# Mutating an antibody against a LysR substrate-binding protein

A glutamate juts from a helix of the target, a LysR substrate-binding domain-containing protein from Rhodobacterales, into a cluster of antibody side chains. All structures and binding changes described here are computed predictions, not experimental observations.

Target sequence: MSVEKVIDISISSNFHEFIPSAILRLQYIFPNIKIEVTAEGLTAFGTLEADVPKFEREVIYQIYREKIFHETLPLRQSLYQMLAL

Starting antibody Fv: VH: QVQLQQSGPGLVKPSQTLSLTCGISGDSVPDIYITYNWLRQSPSRGLEWLGRTKPGIIKGNDYAVSMKSRITINPDTSRNQFSLQLNSVTPEDTAVYYCARRAHSLDEDEEELVEVWGRGTLVTVSS VL: QSVLTQPPSASGTPGQRVTISCSGSSSNFGSDGLNWYQQVPGKPPKLLIYYASSRASGVSDRFSGSKSGTSASLAISGLQSEDEADYYCEAQESNSVDYVFGGGTKLTVL

Predicted starting complex, target first:
Amino acid sequence: MSVEKVIDISISSNFHEFIPSAILRLQYIFPNIKIEVTAEGLTAFGTLEADVPKFEREVIYQIYREKIFHETLPLRQSLYQMLAL
Amino acid sequence: QVQLQQSGPGLVKPSQTLSLTCGISGDSVPDIYITYNWLRQSPSRGLEWLGRTKPGIIKGNDYAVSMKSRITINPDTSRNQFSLQLNSVTPEDTAVYYCARRAHSLDEDEEELVEVWGRGTLVTVSS
Amino acid sequence: QSVLTQPPSASGTPGQRVTISCSGSSSNFGSDGLNWYQQVPGKPPKLLIYYASSRASGVSDRFSGSKSGTSASLAISGLQSEDEADYYCEAQESNSVDYVFGGGTKLTVL
């Protein structure tokens, strides 16, 4: 399927580690869009005929969500160990 | 509270470059999606969005399609400022120029937009 | 020329309800990003409504917004003399990063 480039998104380097996990959620939310990781962030391909601004905001949200998920992992693992006792 | 303070010359000759600066002061709540914008207003064209710079998780500049051949917006984080340069001005670029900060909540259940605008700077393009 | 169409003027008397319309196309009304601004002469625009119907902080509940299809409305209830101002709608284009404004509506309180 031939698709058109829709947008290039540059992402601050300290958030690049969260991009692969965020893409999994983004592809679910936007199933008609192919997303590729780039050196600067990501590039989206396909038709966003209705809402480029909404896609951009969702990228920000999903990256932030993954950051928070990673930051709380030690607490959640500790809680699971406490409940097993 | 965030405040915006504009500076720059009020008179520019045709074909020259219009340059304005917007200073950012005051306490801000950390927001994940903040944009710093330039806009202008004239009697003939009304209110126009010119472009923005994005300093957060997403980086870069976005420019209005009509302006992108002539416009540059530069953030200066060391001075807590951002600037506008508009090349090759004509009398049609005479307007009141505004800077504005738009901060978005990213919580889908409680979206909030907070805007702060500068006071405006009248720039006249005349020979 | 404006992409969003507003009536150039509107009027009402104190205590009445006034509505101001904003008409666009599918390219600027396919997004949630529709804002309303109030501008008093000599001052910058002030955000009243964002995302079509959400009131900005500190804005009276006399102001409300709605959007349907390619049309949007700002309503002002209990009209007061200080509501006399220019009102602008703003939309974000669905296919780009551009924001576009309506031509503005001058509200007169009689």
């Amino acid at each position: 399927m031939s698709v058109e480039k829709v947008i290039d998104i540059s992402i601050s380097s300290n958030f690049h580690e969260f991009i692969p996990s965020a893409i999994l959620r983004l592809q679910y939310i936007f199933p008609n869009i192919k997303i590729e990781v780039t050196a600067e962030g990501l590039t989206a391909f396909g038709t966003l005929e209705a809402d480029v601004p909404k896609f951009e905001r969702e990228v920000i949200y999903q990256i932030y969500r993954e950051k928070i998920f990673h930051e709380t992992l030690p607490l959640r693992q500790s809680l699971y160990q406490m409940l097993a006792l | 509270q965030v405040q915006l303070q504009q500076s720059g010359p009020g008179l520019v000759k045709p074909s020259q470059t219009l340059s304005l600066t917007c200073g950012i002061s005051g306490d801000s709540v950390p927001d994940i999606y903040i944009t710093y914008n330039w806009l202008r207003q004239s009697p003939s064209r009304g209110l126009e969005w010119l472009g923005r710079t994005k300093p957060g998780i997403i980086k870069g500049n976005d420019y209005a399609v009509s302006m992108k051949s002539r416009i540059t917006i530069n953030p200066d984080t060391s001075r807590n400022q951002f600037s506008l340069q508009l090349n090759s001005v004509t009398p049609e670029d005479t307007a009141v120029y505004y800077c504005a900060r738009r901060a978005h909540s990213l919580d889908e259940d409680e979206e909030e937009l907070v805007e702060v605008w500068g006071r405006g700077t009248l720039v006249t393009v005349s020979s | 020329q404006s992409v969003l169409t507003q009536p150039p003027s509107a009027s009402g008397t104190p205590g009445q309800r006034v509505t101001i319309s904003c008409s666009g196309s599918s390219s600027n009304f396919g997004s949630d990003g529709l804002n309303w601004y109030q501008q008093v002469p000599g001052k910058p625009p002030k955000l009243l409504i964002y995302y079509a119907s959400s009131r900005a902080s500190g804005v009276s509940d006399r102001f409300s917004g709605s959007k349907s299809g390619t049309s949007a409305s700002l309503a002002i209830s209990g009209l007061q003399s200080e509501d006399e101002a220019d009102y602008y709608c703003e939309a974000q284009e669905s296919n780009s990063v551009d924001y576009v404004f309506g031509g503005g509506t001058k509200l007169t309180v009689l």

Numbering runs sequentially along each chain, and residues without a heavy-chain or light-chain label belong to the target. Each round mutates the working design, the best so far, and only improvements are carried forward.

## Round 1: heavy-chain Tyr33Met + heavy-chain Leu106Gln + light-chain Tyr51Lys

Problem: Heavy-chain Tyr33 hydrogen-bonds to Glu56 and rests against Arg57 and Ile60, heavy-chain Leu106 meets Ile60 and Tyr61, and light-chain Tyr51 grazes Arg57. Which direction does predicted binding move?

Solution: Nowhere; it stays about flat. Methionine covers Ile60 and Tyr61, glutamine grazes Tyr61, and lysine finds no lasting partner. A new salt bridge from light-chain Asp32 to Arg57 may offset the losses.

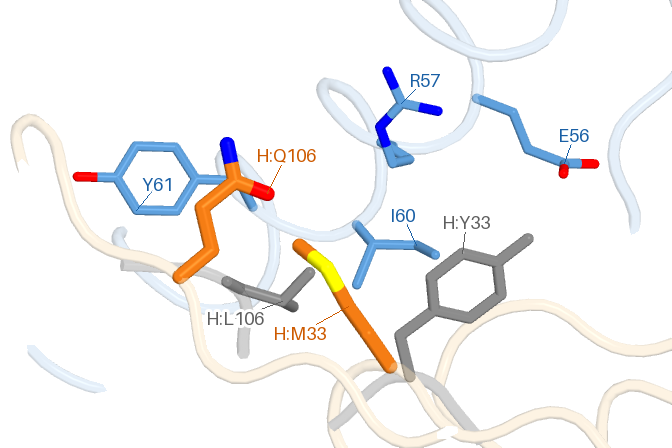
Heavy-chain Tyr33Met + Leu106Gln, old side chains gray and new orange, with target Glu56, Arg57, Ile60 and Tyr61 in blue. Dashes in these pictures mark polar contacts in a single prediction; the description keeps to bonds found in a majority of the models.

## Round 2: heavy-chain Arg52Asn + light-chain Ser31Asn

Problem: Heavy-chain Arg52 forms a salt bridge with Glu56, and light-chain Ser31 brushes Asp51. How is modelled binding affected?

Solution: Negatively. Light-chain Asn31 settles against Asp51, but heavy-chain Asn52, short and neutral, loses Glu56. The missing charge pair is the likely cause.

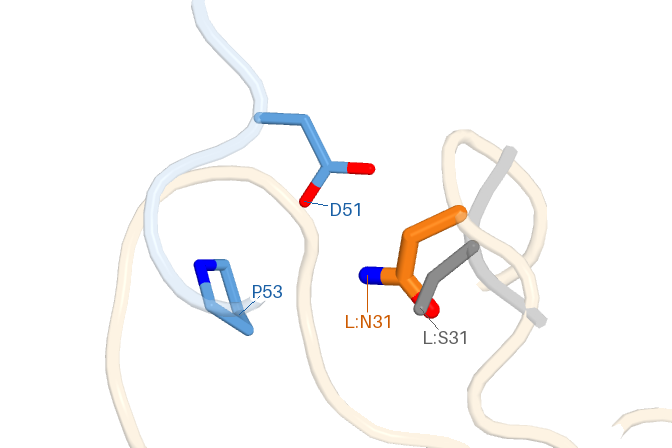
Light-chain Ser31Asn with target Asp51 and Pro53.

## Round 3: heavy-chain Val114Ile + light-chain Asn95Lys

Problem: Heavy-chain Val114 has no stable target contact, and light-chain Asn95 grazes Val52. How does this variant's predicted affinity compare with the working design's?

Solution: The variant outperforms it and is kept. Isoleucine remains off the interface, lysine brushes Leu48 and Val52, and light-chain Asp32 gains a salt bridge to Arg57. The benefit may be indirect.

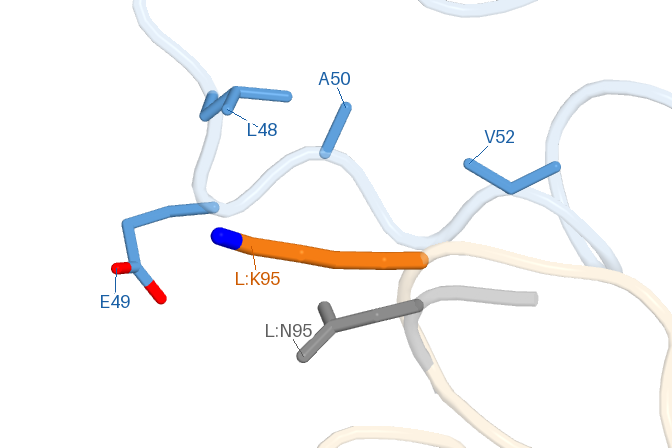
Light-chain Asn95Lys with target Leu48 and Val52.

## Round 4: heavy-chain His104Leu + light-chain Ser94Val + light-chain Lys95Leu

Problem: Heavy-chain His104 grazes Arg57, light-chain Ser94 hydrogen-bonds backbone to backbone with Val52, and light-chain Lys95 brushes Leu48 and Val52. Which way does computed binding move?

Solution: It stays roughly level. Heavy-chain Leu104 leans on Arg57, perhaps offsetting the loss of heavy-chain Glu111's salt bridge there. Valine keeps the backbone bond, and light-chain Leu95 skims Ala50 and Val52.

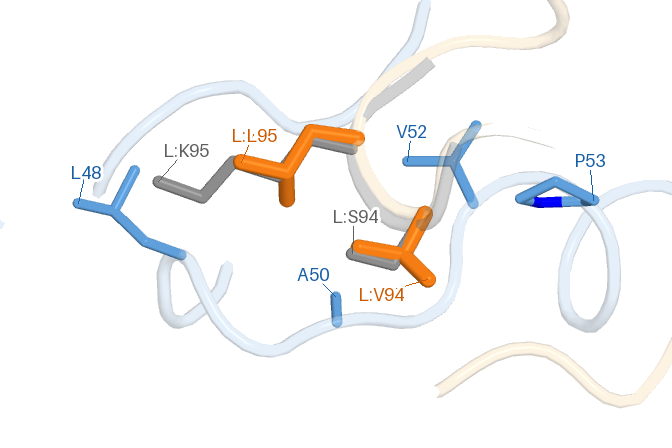
Light-chain Ser94Val + Lys95Leu with target Leu48, Ala50 and Val52.

## Round 5: heavy-chain Lys54Arg + light-chain Glu93Phe

Problem: Heavy-chain Lys54 salt-bridges to Glu56, and light-chain Glu93 just reaches Pro53. How do these mutations affect predicted binding?

Solution: Negatively. Both contacts persist, but heavy-chain Tyr33 loses its hydrogen bond to Glu56, and heavy-chain Asp62 no longer sits near that like charge. The bulkier arginine may rearrange this cluster, though phenylalanine could share the blame.

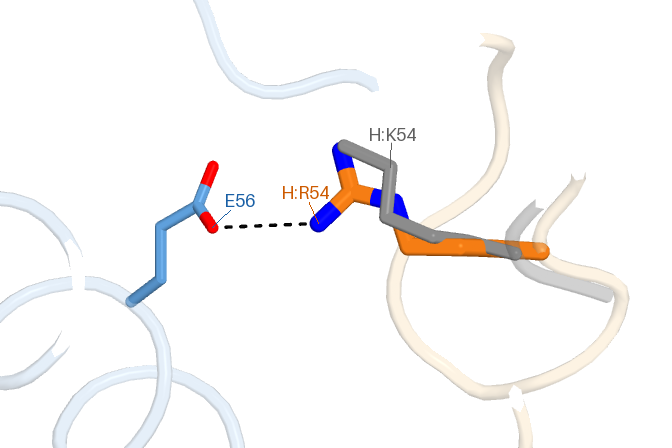
Heavy-chain Lys54Arg with target Glu56.

## Round 6: heavy-chain Lys59Val + Glu110Pro

Problem: Heavy-chain Lys59 pairs backbones with Ser10 and touches Ser12, while heavy-chain Glu110 has no regular target partner. How does expected affinity compare with the working design's?

Solution: It is higher, and both mutations stay. Valine keeps the pairing and lies along Ser10, Ile11 and Ser12; proline makes no lasting contact. Hydrogen bonds form from heavy-chain Asp107 to Tyr64 and light-chain Lys95 to Leu48's backbone, while heavy-chain Gly56, Leu106 and Glu111 lose interactions with target Ser12, Tyr61 and Arg57, respectively. Branched valine plausibly suits strand pairing, and proline may stiffen CDR-H3.

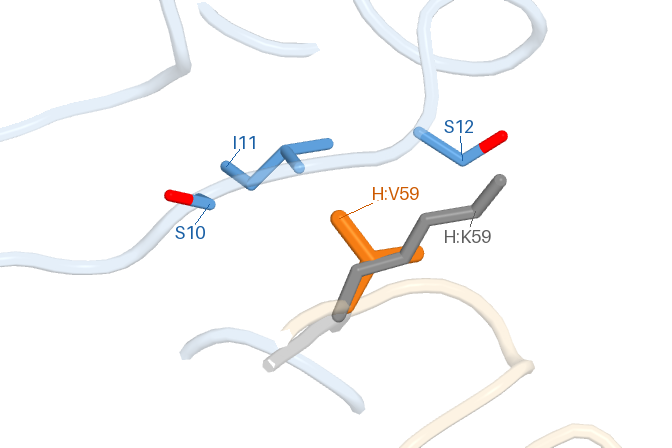
Heavy-chain Lys59Val with target Ser10, Ile11 and Ser12.

## Round 7: heavy-chain Tyr33Gln + Pro55Val + Glu111Tyr

Problem: Heavy-chain Tyr33 bonds to Glu56 and contacts Arg57 and Ile60, heavy-chain Pro55 lacks a stable contact, and heavy-chain Glu111 grazes Arg57. Which direction does modelled binding move?

Solution: Upward, making this the working design. Glutamine retains only Ile60, valine stays off the target, and the new tyrosine brushes Arg57, Glu58 and Tyr61. These contacts do not explain the gain.

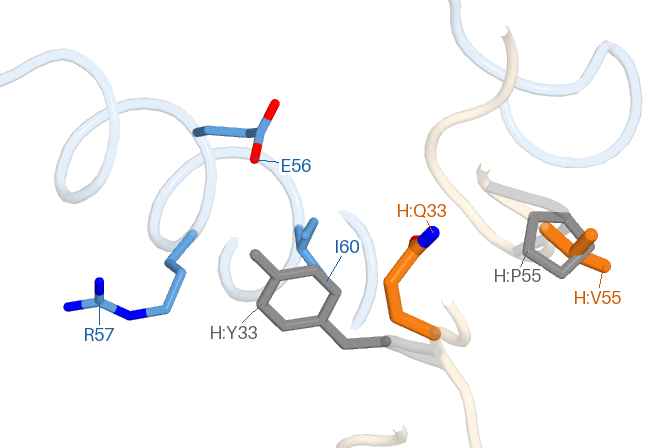
Heavy-chain Tyr33Gln + Pro55Val with target Glu56, Arg57 and Ile60.

## Round 8: heavy-chain Lys54Tyr + Ile58Ser

Problem: Heavy-chain Lys54 now only grazes Glu56, while heavy-chain Ile58 nestles among Ile9, Glu56 and Ile60. How is predicted binding affected?

Solution: Negatively, by a wide margin. Tyrosine reaches Ile60 and heavy-chain His104 meets Arg57, but serine merely brushes Ser12. Heavy-chain Val59 loses its Ser12 packing, and light-chain bonds to Asp51 and Arg57 break. Removing a hydrophobic anchor between strand and helix probably unsettles the interface, though tyrosine may contribute.

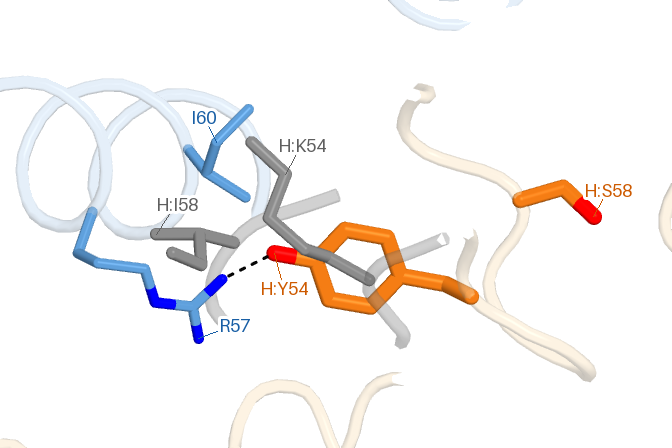
Heavy-chain Lys54Tyr + Ile58Ser with target Arg57 and Ile60, the old binder overlaid on the new pose.

## Round 9: heavy-chain Ile32Glu + Val59Glu

Problem: Heavy-chain Ile32 rests on Tyr64, and heavy-chain Val59 pairs with Ser10 and touches Ser12. How does the variant compare in computed affinity?

Solution: It closely matches the working design. Heavy-chain Glu32 keeps Tyr64 and salt-bridges to Lys67, heavy-chain Glu59 adds a hydrogen bond to Ser12, and heavy-chain Lys54 regains its Glu56 bridge. Stripping water from the new charges may cancel these gains.

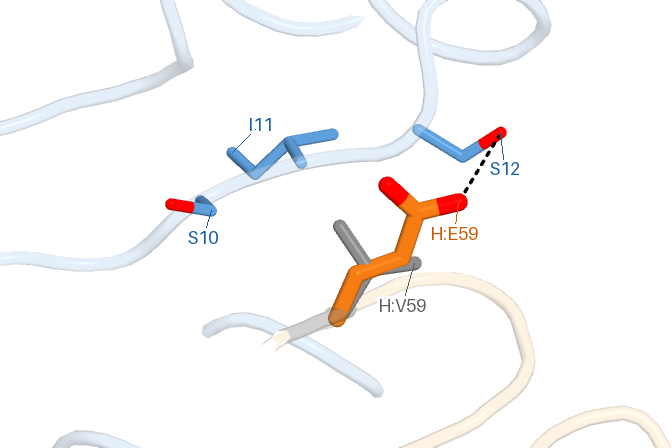
Heavy-chain Val59Glu with target Ser10, Ile11 and Ser12.

## Round 10: heavy-chain Leu106Ile + light-chain Tyr51Gln

Problem: Heavy-chain Leu106 now lies against Tyr64, and light-chain Tyr51 against Arg57. Which way does predicted binding move?

Solution: Hardly anywhere. Isoleucine, similarly hydrophobic, keeps Tyr64. Glutamine lets go of Arg57, suggesting that contact is dispensable.

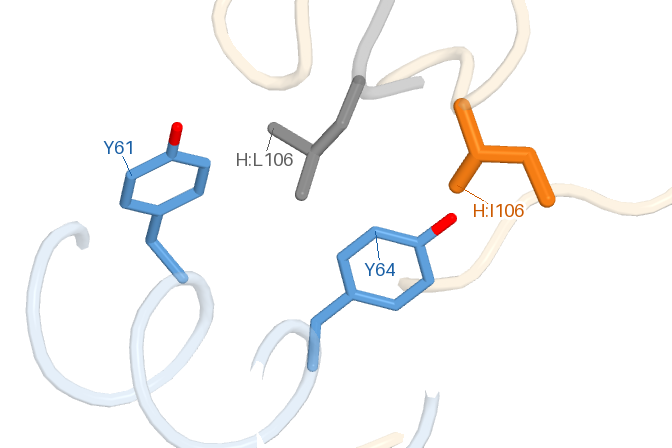
Heavy-chain Leu106Ile with target Tyr61 and Tyr64.

## Round 11: light-chain Tyr51Trp + Ser94Lys

Problem: Light-chain Tyr51 leans on Arg57, and light-chain Ser94 pairs backbones with Val52. How is expected binding affected?

Solution: It isn't, really. Both interactions survive, and lysine's added contact with Asp51 apparently contributes little.

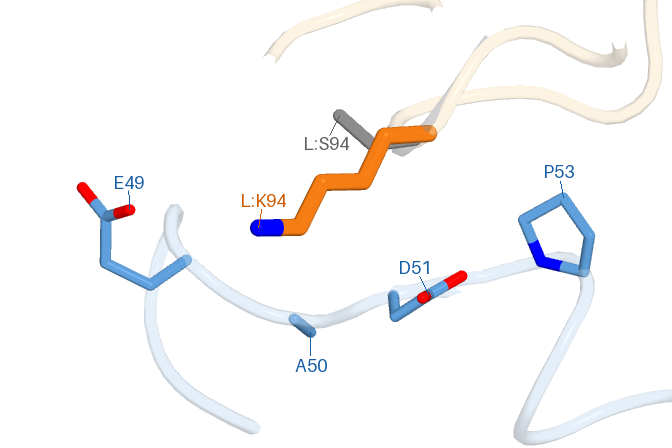
Light-chain Ser94Lys with target Glu49, Asp51 and Pro53.

## Round 12: heavy-chain Val59Glu + light-chain Asp32Phe

Problem: Heavy-chain Val59 lies along Ser10 and Ser12, while light-chain Asp32 salt-bridges to Arg57 near the like-charged Asp51. How does modelled affinity compare with the working design's?

Solution: It is about equal. Glutamate again bonds to Ser12, and phenylalanine only grazes Arg57. Light-chain Ser31 and heavy-chain Glu112 engage Arg57 instead, possibly compensating, although the latter also approaches negatively charged Glu56.

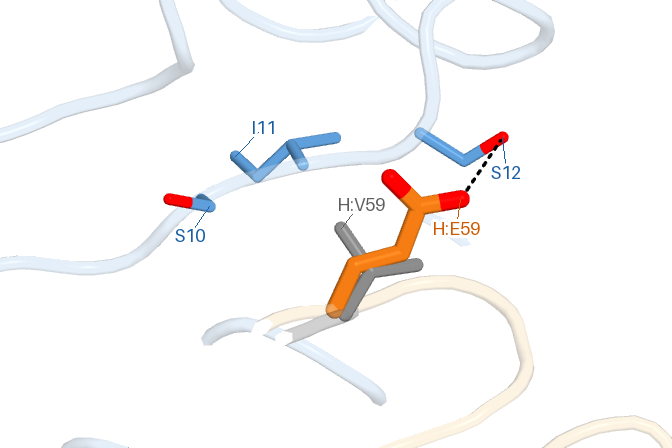
Heavy-chain Val59Glu beside target Ser10, Ile11 and Ser12.

## Round 13: light-chain Asp32Gly + Lys95Arg

Problem: Light-chain Asp32 bridges to Arg57 beside Asp51, and light-chain Lys95 skims Leu48 and Val52. Which direction does computed binding move?

Solution: It stays about flat. Glycine scarcely reaches Arg57, while the new arginine settles on Leu48. Relief from Asp51's repulsion may help balance the lost bridge.

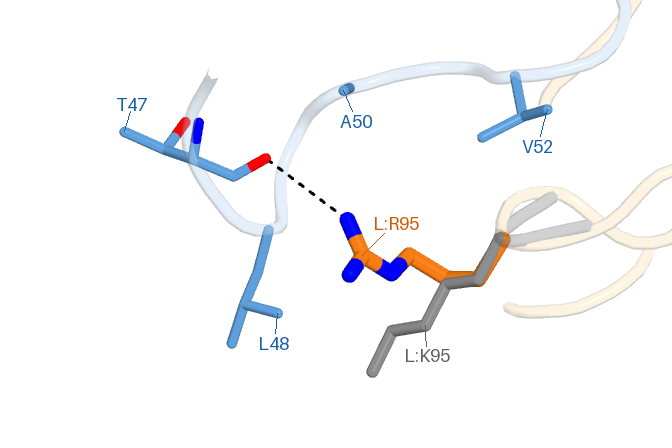
Light-chain Lys95Arg with target Leu48 and Val52.

## Round 14: light-chain Glu93Asp + Lys95Arg

Problem: Light-chain Glu93 grazes Pro53, and light-chain Lys95 brushes Leu48 and Val52. How is predicted binding affected?

Solution: Not appreciably. Aspartate grazes Pro53, and arginine only Val52. Light-chain Ser31 loses its Asp51 bonds, perhaps offset by light-chain Val97 meeting Val52 and Pro53 and heavy-chain Lys54 bridging to Glu56.

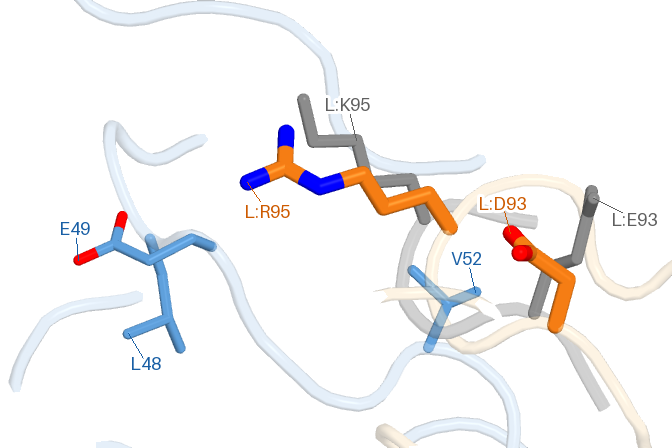
Light-chain Glu93Asp + Lys95Arg with target Leu48, Glu49 and Val52.

## Round 15: heavy-chain Ile32Asp + light-chain Asp32Glu + light-chain Ser96Lys

Problem: Heavy-chain Ile32 contacts Tyr64, light-chain Asp32 bridges to Arg57, and light-chain Ser96 skims Val52 and Pro53. How does the variant compare in expected affinity?

Solution: It closely matches the working design, probably because each replacement preserves those contacts. The longer glutamate also reaches Lys54.

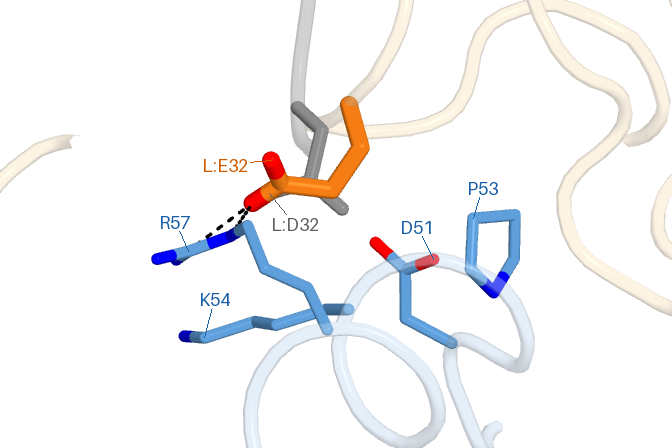
Light-chain Asp32Glu with target Asp51, Lys54 and Arg57.

## Round 16: heavy-chain Val59Leu + light-chain Gly30Asp + light-chain Tyr51Ser

Problem: Heavy-chain Val59 lies along Ser10 and Ser12, light-chain Gly30 grazes Asp51, and light-chain Tyr51 rests on Arg57. Which way does modelled binding move?

Solution: It holds roughly steady. Leucine keeps the backbone pairing, serine loses Arg57, and the new aspartate, close to Asp51, takes over the Arg57 bridge from light-chain Asp32. Contacts gained elsewhere with Lys5, Asp51 and Glu56 may balance the costs.

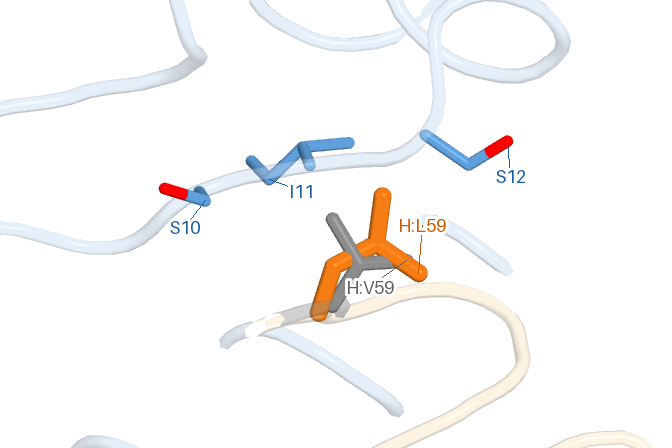
Heavy-chain Val59Leu with target Ser10, Ile11 and Ser12.

## Round 17: light-chain Ser31Phe + Ser94Gly

Problem: Light-chain Ser31 hydrogen-bonds to Asp51, and light-chain Ser94 to Val52's backbone. How is computed binding affected?

Solution: It isn't, really. Phenylalanine disengages, glycine only brushes Val52 and Pro53, and light-chain Asp32 loses its Arg57 bridge. These polar links may be worth little more than bonds to water.

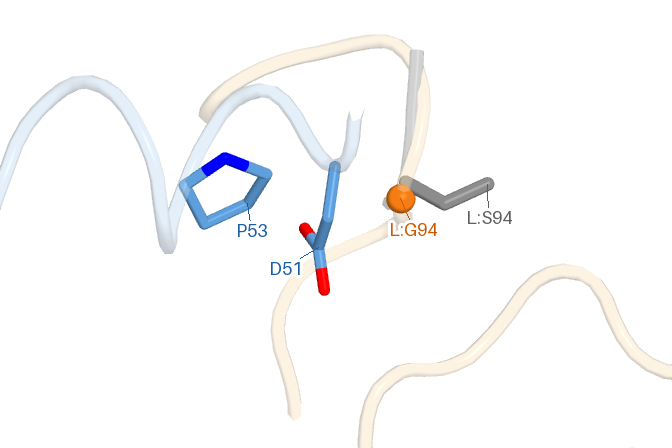
Light-chain Ser94Gly with target Asp51 and Pro53.

## The resulting design

The best design comes from round 7 and is predicted to bind far better than the start. It carries heavy-chain Tyr33Gln + Pro55Val + Lys59Val + Glu110Pro + Glu111Tyr + Val114Ile and light-chain Asn95Lys. These arrive in groups, so none earns individual credit.

Final sequence: VH: QVQLQQSGPGLVKPSQTLSLTCGISGDSVPDIQITYNWLRQSPSRGLEWLGRTKVGIIVGNDYAVSMKSRITINPDTSRNQFSLQLNSVTPEDTAVYYCARRAHSLDEDPYELIEVWGRGTLVTVSS VL: QSVLTQPPSASGTPGQRVTISCSGSSSNFGSDGLNWYQQVPGKPPKLLIYYASSRASGVSDRFSGSKSGTSASLAISGLQSEDEADYYCEAQESKSVDYVFGGGTKLTVL

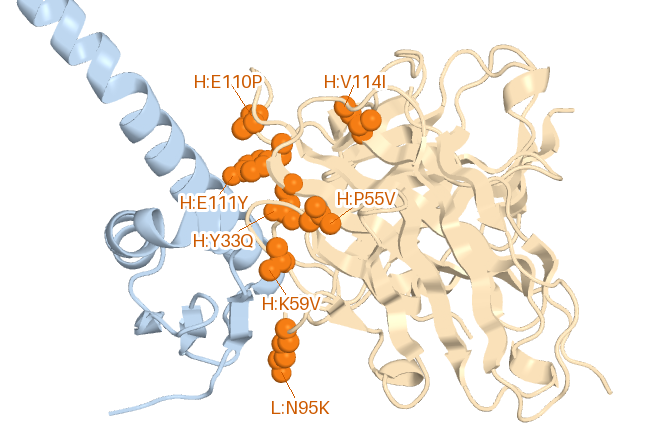
The final complex, target pale blue and binder pale orange, with side chains that differ from the start as orange spheres.

## What this target wants

The predictions favor an interface built on CDR-H2. Hydrophobic heavy-chain Ile57, never mutated, covers Phe15, Ile60, Ile63 and Tyr64, while heavy-chain Ile58 spans Ile9 and Ile60. Heavy-chain Arg52 supplies a long, positive partner for Glu56. Heavy-chain positions 57 and 59 pair backbones with Ser12 and Ser10, and position 59 accommodates valine, leucine or glutamate.

Nearby, heavy-chain positions 32 and 106 contact Tyr64, the first tolerating acidic side chains and the second either leucine or isoleucine. Light-chain contacts with Asp51, Val52 and Arg57 appear more forgiving, and extra salt bridges do not reliably improve predicted binding.

The models argue against a small polar residue at heavy-chain position 58, losing the charge at heavy-chain position 52, or adding bulk at heavy-chain position 54, although each warning comes from paired mutations. They favor preserving that cluster and exploring the loop positions around it.